# Fitting a minibinder to a DUF4240 protein

Let's begin with a histidine. It sat on a helix of our target, a DUF4240 domain-containing protein from Archangium, amid leucines and acidic side chains, and its ring offered both hydrogen bonding and a flat surface to lean against.

Here is the target: MSQDDIAPWFWEVIERCKPSLATLSEWLESAKREDVENFQRFYLDAATCVAEAWNGPVVDGIEFSEDSTEDFTAWVVSQGRSVWQQAVDSSANQEALVREYWRVSEGEPSAYVAWSTEGVRGEYAGYLAPEAIAHAVYERRFGEDLLDVLAG

And here is the starting binder, 69 residues long: GLSPREQRRVFIALTVDYTKYAYAVKRGNYKLAERVRRSIYQRAAEGTPAGRYIKKLIPKMEEIVRRLL

The predicted pose of the binder on its target:
Amino acid sequence: MSQDDIAPWFWEVIERCKPSLATLSEWLESAKREDVENFQRFYLDAATCVAEAWNGPVVDGIEFSEDSTEDFTAWVVSQGRSVWQQAVDSSANQEALVREYWRVSEGEPSAYVAWSTEGVRGEYAGYLAPEAIAHAVYERRFGEDLLDVLAG
Amino acid sequence: GLSPREQRRVFIALTVDYTKYAYAVKRGNYKLAERVRRSIYQRAAEGTPAGRYIKKLIPKMEEIVRRLL
Repeated sequence: MSQDDIAPWFWEVIERCKPSLATLSEWLESAKREDVENFQRFYLDAATCVAEAWNGPVVDGIEFSEDSTEDFTAWVVSQGRSVWQQAVDSSANQEALVREYWRVSEGEPSAYVAWSTEGVRGEYAGYLAPEAIAHAVYERRFGEDLLDVLAG
Repeated sequence: GLSPREQRRVFIALTVDYTKYAYAVKRGNYKLAERVRRSIYQRAAEGTPAGRYIKKLIPKMEEIVRRLL
């Protein structure tokens, strides 16, 4: 998986919508079916790039669990292209990003601290992350599971 | 136990996780795929109402994913 496989419009959507899940959900509600599918593909591609570059740094004596690693990679994608590029380019950058992630989460590492849930309504209340909302919106709009589309 | 709304949220989250798993397998990234799968099992084992619900769903989800791969 390479950085060049992620379309620039994906990052434009992230930049335009962050930090608002309400704004992102509105985009997903109005986007073409194919664009919702590709949003999720690019999100997963971006997260995979970070995970593949991940060297498991021990930061201040703390090692990352599998859950914490997934939370961190999602947080990196949510920061936008520039921060994502730093993480992908060098595992050395990951230590600094982990410290920033811990600082903004106040010691409670969660991928979902990147997005505000203010204004999210209806059946999307309680979802805390873009990938979950994309799945929920897709199922509601099209009656199909993104798992079948993306993994099939 | 979980309300129907909570069950739906847990189901969607699990579906996302298995999409991540399947996506990694299809790209040949088996280390990442197994990390995702271990994360799913860890949450299933936590002894919470959500974990018990995940545990019930895992066999069906893995059958679906196996057929897709």

That histidine was the target's His135, and it faced the first of the binder's three helices. Every structure and every effect on binding came from computational prediction, not measurement. Each trial mutated the template, meaning the best design so far. Mutated residues always belong to the binder, and their contact partners to the target.

## 1. Ala13Thr and Ala24Leu

Now, when it came to Ala13Thr and Ala24Leu, predicted binding got better. Neither alanine, both on helix 1, had held a steady contact. Thr13 still had none, but Leu24 reached the target's Thr48. That added nonpolar contact was the likelier explanation, and both mutations entered the template.

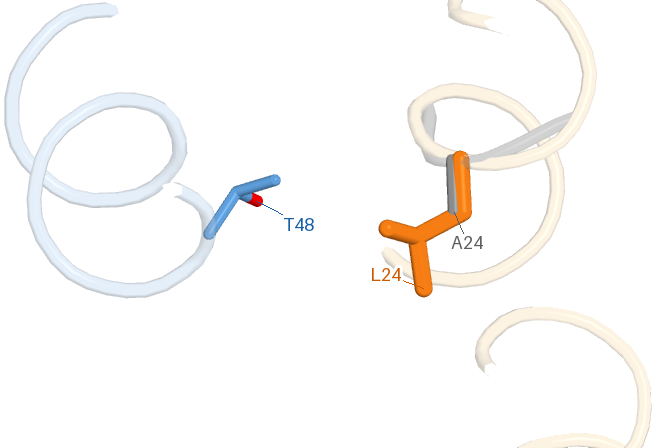
Ala24Leu beside Thr48, with the old side chain gray, the new one orange and target residues blue. The close-ups each come from a single predicted structure, whose polar contacts are dashed; the text follows the consensus of the predictions, so the two can differ.

## 2. Val16Ile and Thr19Ala

Computationally, the binder carrying Val16Ile and Thr19Ala bound far less favorably than the template. Ile16 kept valine's neighbors, Glu131, Ala132 and His135. Thr19 had hydrogen-bonded to His135 and nestled against Leu147 and Leu150, whereas alanine touched only Leu147. Lost contact at 19 or crowding at 16 could have been responsible, and the pair was dropped.

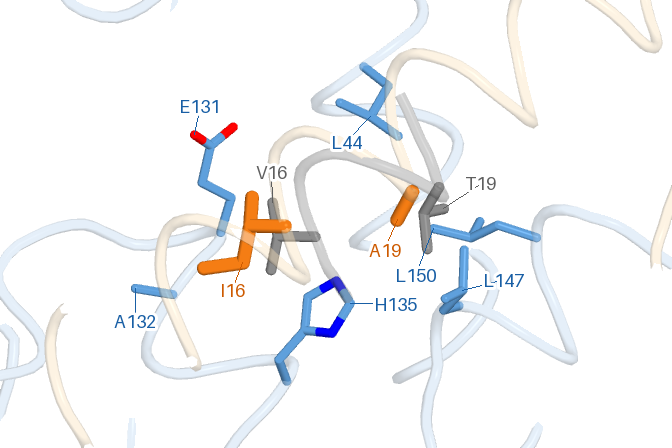
Val16Ile and Thr19Ala among target residues Glu131, His135, Leu147 and Leu150.

## 3. Arg8Asn, Lys26Tyr and Leu68Trp

The predicted verdict on Arg8Asn, Lys26Tyr and Leu68Trp was a large setback. Asn8 gave up a salt bridge with Glu139. Tyr26 lost lysine's hydrogen bonds to the backbone of Ala151 and Gly152, at the target's very end. On helix 3, Trp68 kept Ala151 but lost Leu147. With three losses at once, we couldn't single one out, and none of the mutations was kept.

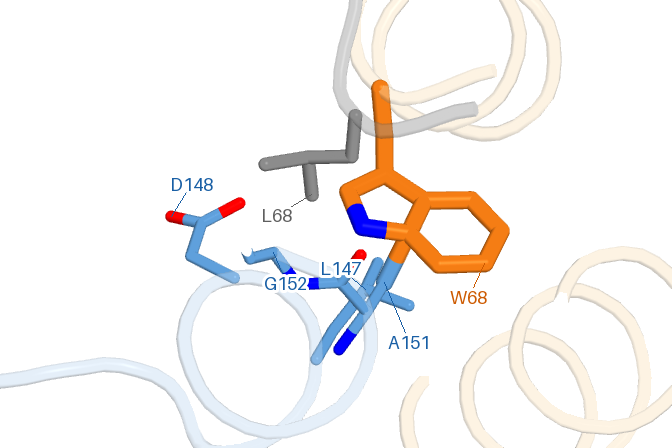
Leu68Trp near the target's Leu147 and Ala151.

## 4. Arg5Lys, Val16Ala and Arg27Lys

Basically, Arg5Lys, Val16Ala and Arg27Lys pushed predicted binding upward. Arg5 had only grazed the target, while lysine hydrogen-bonded to the backbone of Gly122. Ala16 let go of Ala132, and the binder's Ile12 traded Ala132 for His135, perhaps because the helix settled differently. Lys27 touched Met1, as arginine had. All three were carried forward.

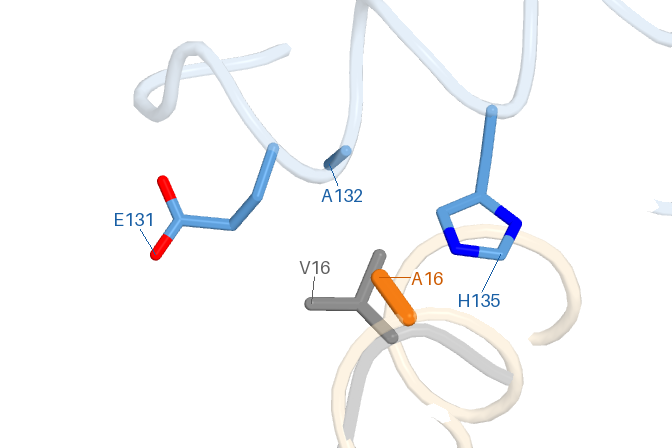
Val16Ala facing the target's Glu131, Ala132 and His135.

## 5. Thr15Tyr, Ser39Arg and Met61Phe

With Thr15Tyr, Ser39Arg and Met61Phe engineered in, the target was predicted to find the binder a looser partner. Yet Tyr15 kept Leu147 and added a hydrogen bond to Asp145, and Arg39, on helix 2, gained a salt bridge with Asp67. Phe61 lost only a faint touch of Leu147. The contacts didn't explain this result, and we kept the template.

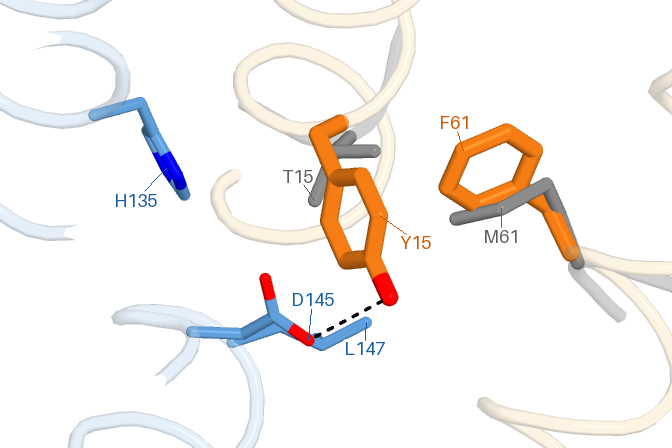
Thr15Tyr and Met61Phe with the target's Asp145 and Leu147.

## 6. Tyr23His and Lys27Val

When it came to Tyr23His and Lys27Val, modelled binding got worse. Histidine kept tyrosine's hydrogen bond to Asp45 and its contact with Leu44, but no longer reached Leu150. Val27 still touched Met1 but removed a positive charge near acidic Asp45. The binder's Thr19 also lost its hydrogen bond. Shorter reach and lost charge were both plausible causes, and neither mutation stayed.

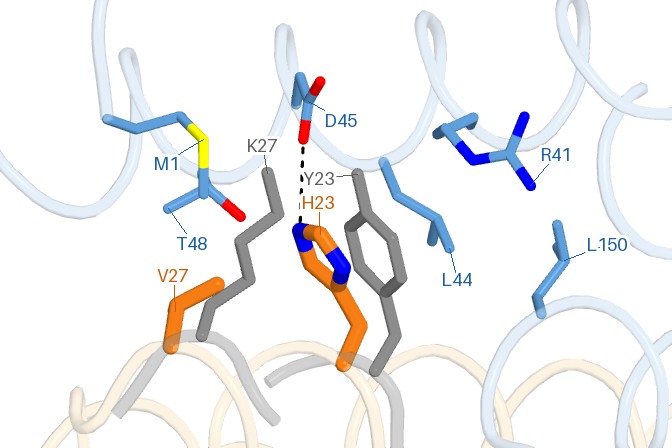
Tyr23His and Lys27Val with the target's Met1, Leu44, Asp45 and Leu150.

## 7. Arg8Pro and Ala16Gln

In the calculations, the binder with Arg8Pro and Ala16Gln compared very unfavorably with the template. Gln16 gained a hydrogen bond to Glu131 but left His135, and Pro8 lost the Glu139 salt bridge. Binder residues 5, 9 and 12 also shed contacts. Proline cannot donate a backbone hydrogen bond, so it may have disturbed helix 1. Both were discarded.

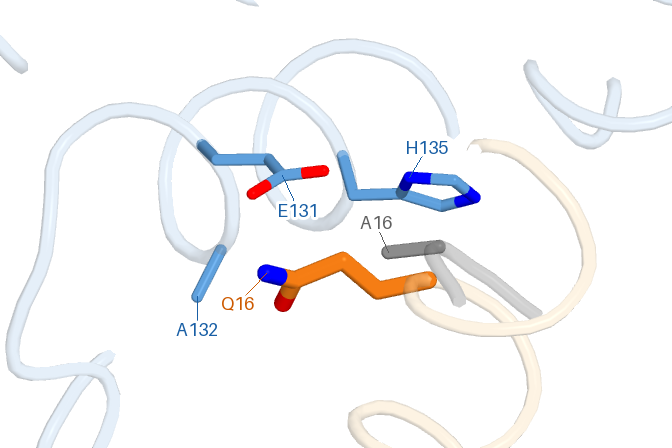
Ala16Gln beside the target's Glu131, Ala132 and His135.

## 8. Tyr18Ile, Lys26Arg and Leu32Lys

For Tyr18Ile, Lys26Arg and Leu32Lys, the prediction came down to a major setback. Ile18 made firmer contact with Leu147, but Lys32, on helix 2, kept Ala51 while losing Glu52. Arg26 hydrogen-bonded to the backbone of Leu150 instead of Ala151 and Gly152, hinting that charge alone couldn't replace lysine's fit. The template stood.

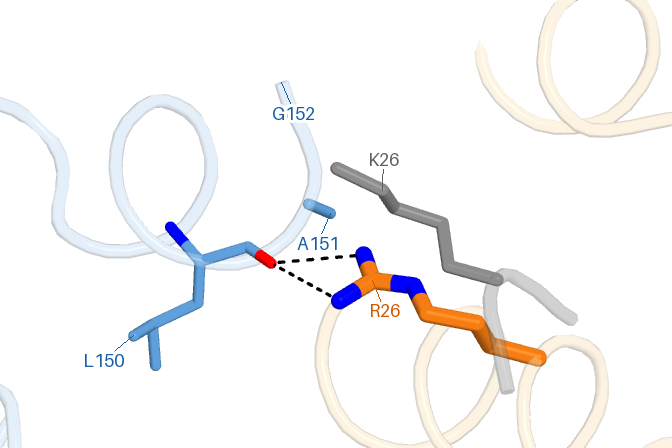
Lys26Arg near the target's Leu150, Ala151 and Gly152.

## 9. Tyr18Lys and Arg38Gln

Put simply, Tyr18Lys and Arg38Gln pushed computed binding downward. Position 18 merely brushed Leu147 before and after. On helix 2, neutral glutamine gave up arginine's salt bridge with Glu66, the clearest candidate for the decline. We left both behind.

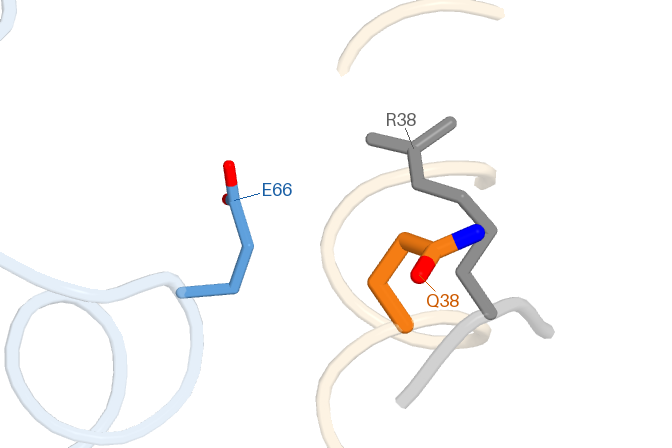
Arg38Gln opposite the target's Glu66.

## 10. Arg8His and Gln42Arg

Given Arg8His and Gln42Arg, the target was expected to find this binder a tighter partner. His8 surrendered the Glu139 salt bridge, so that bridge was evidently dispensable. Gln42 had only skimmed Glu66, whereas arginine paired with both Glu66 and Asp67, and the binder's Arg35 gained a bridge to Glu70. More positive charge probably suited this acidic patch. Both mutations joined the template.

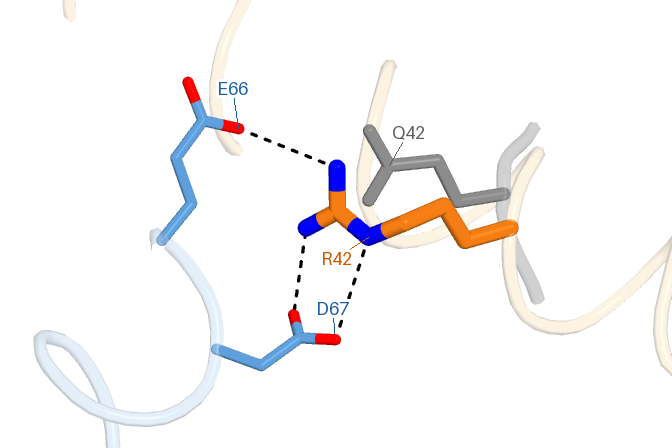
Gln42Arg facing the target's Glu66 and Asp67.

## 11. Arg9Phe and Ala16Val

Now, with Arg9Phe and Ala16Val, predicted binding worsened. Phe9 lay against Gly126 and Tyr127, as arginine had. Val16 added contacts with Glu131 and Ala132, but the binder's Ile12 lost His135 and Ala136, and its Lys5 lost the Gly122 hydrogen bond. The bulkier pair may have nudged helix 1 aside, and it wasn't retained.

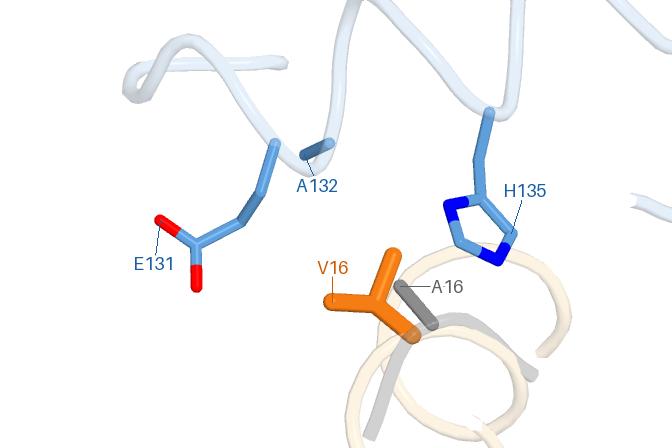
Ala16Val against the target's Glu131, Ala132 and His135.

## 12. Lys5Gln and Arg9Val

Computationally, the binder carrying Lys5Gln and Arg9Val bound comparably to the template, which we kept. Gln5 preserved the hydrogen bond to Gly122, and Val9 still met Gly126 and Tyr127, so this target loop seemed not to require positive charge. Notice that the binder's Thr19 lost its His135 hydrogen bond with no evident net cost.

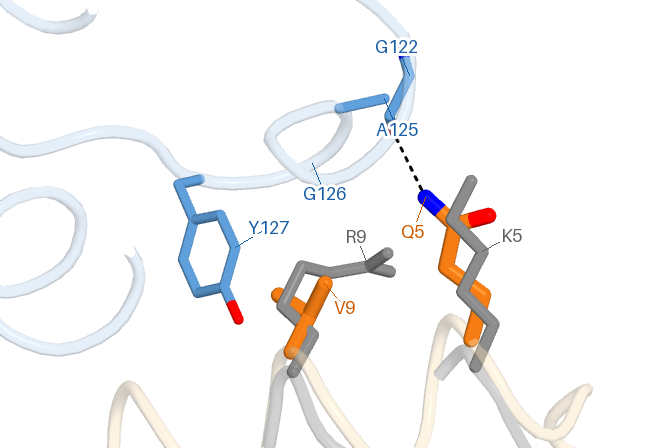
Lys5Gln and Arg9Val along the target's Gly122, Gly126 and Tyr127.

## 13. Lys5Glu, Asn29Val and Ile64Tyr

In sum, Lys5Glu, Asn29Val and Ile64Tyr were predicted to be neutral. Glu5 lost the hydrogen bond to Gly122, and Val29, in a binder loop, lost one to Glu52. On helix 3, Tyr64 firmed up a faint Leu147 contact and hydrogen-bonded to Asp148. Gains and losses may have cancelled, and the template was unchanged.

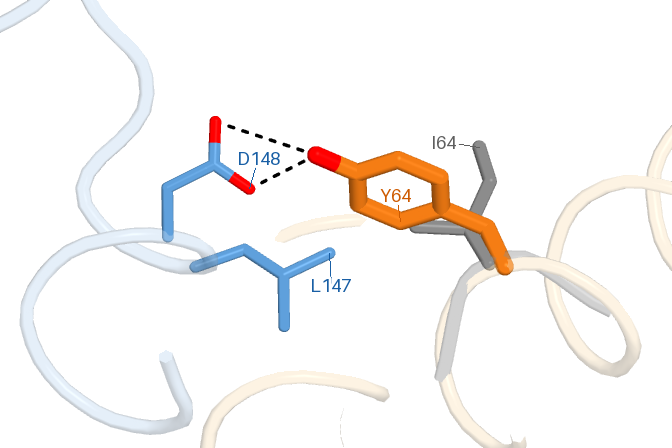
Ile64Tyr beside the target's Leu147 and Asp148.

## 14. Ala16Val and Tyr23Arg

Basically, Ala16Val and Tyr23Arg moved predicted binding nowhere, so neither was adopted. Val16 added contact with Glu131, and its return didn't always mean a decline. Arg23 left Leu44 but formed a salt bridge with Asp45 and hydrogen-bonded to the backbone of Leu150. Those gains may have been offset by repulsion from the target's nearby Arg41.

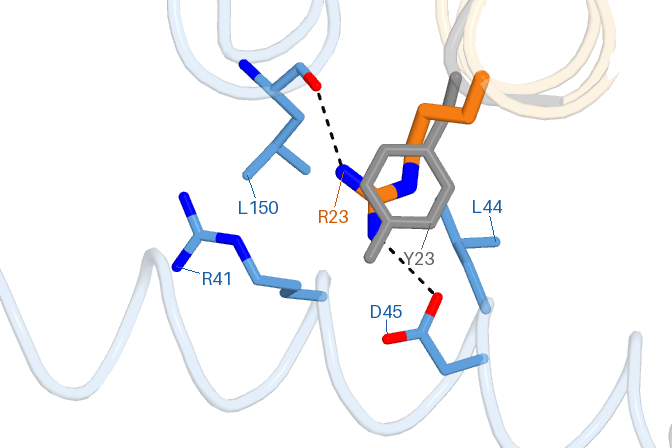
Tyr23Arg among the target's Arg41, Leu44, Asp45 and Leu150.

## 15. Arg35Tyr and Arg38Trp

Once Arg35Tyr and Arg38Trp were built in, the target was predicted to hold the binder more loosely. Both rings touched Glu66, and Tyr35 reached Thr69, but the arginines' salt bridges with Glu70 and Glu66 were gone. Aromatic contact apparently couldn't replace charge pairing here, so the arginines stayed.

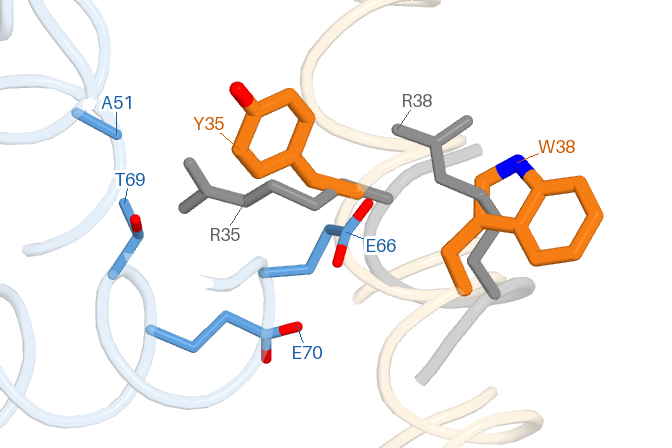
Arg35Tyr and Arg38Trp with the target's Glu66, Thr69 and Glu70.

## 16. Arg9Met, Tyr18Ala and Met61Phe

As for Arg9Met, Tyr18Ala and Met61Phe, modelled binding got worse. Met9 kept Gly126 and Tyr127, Ala18 still just brushed Leu147, and Phe61 lost its slight contact there. Elsewhere, the binder's Thr19 and Lys27 lost polar bonds, but that had also happened in neutral trial 13. The contacts left the cause unclear, and the mutations were set aside.

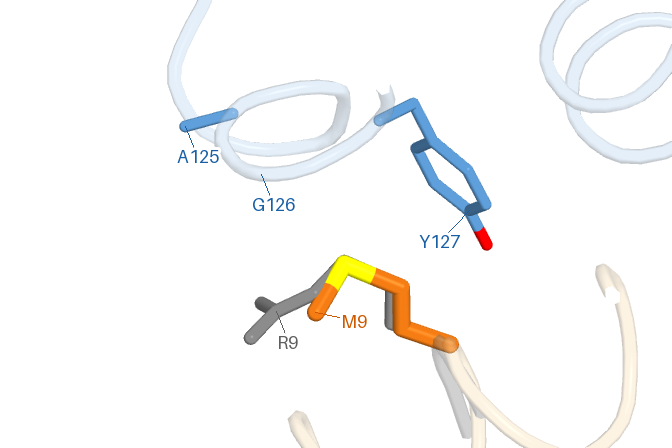
Arg9Met beside the target's Gly126 and Tyr127.

## What this target wanted

The best design came from trial 10 and carried Arg5Lys, Arg8His, Ala13Thr, Val16Ala, Ala24Leu, Arg27Lys and Gln42Arg. It was predicted to bind far better than the start, with a confidently modelled interface.

Here is its sequence: GLSPKEQHRVFITLTADYTKYAYLVKKGNYKLAERVRRSIYRRAAEGTPAGRYIKKLIPKMEEIVRRLL

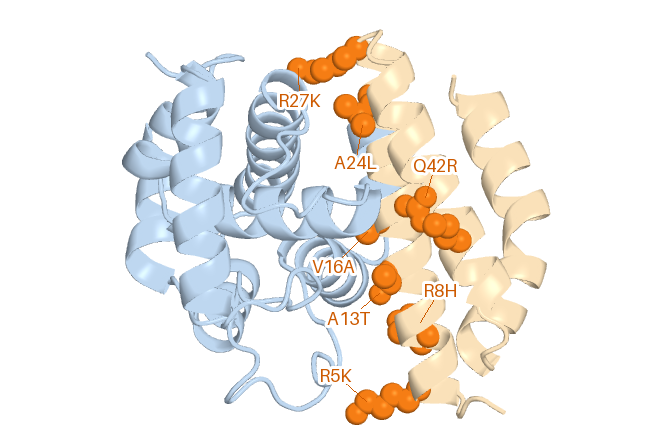
The final complex, with the target pale blue, the binder pale orange and side chains that differ from the start as orange spheres.

Because mutations came in groups, these preferences are inferences. On binder helix 1, the predictions favored Ile12, a small residue at 16 and Thr19 around the target's His135, although threonine's hydrogen bond wasn't essential. They favored a long side chain at 23 spanning the target's Asp45 and Leu150, leucine at 24 against Thr48, and lysines at 26 and 27 for the target's chain end and Asp45. Binder positions 5 and 9 were more forgiving.

On helix 2, they favored arginines at 35, 38 and 42, facing the target's Glu66, Asp67 and Glu70. On helix 3, Leu68 covered the target's Leu147 and Ala151.

The predictions argued against proline in helix 1, anything larger than valine at 16, alanine at 19, and replacing Lys26 or those helix 2 arginines. Changes to the binder's Tyr18 and Met61 also always accompanied weaker predicted binding, even though both residues lay at the fringe of the interface.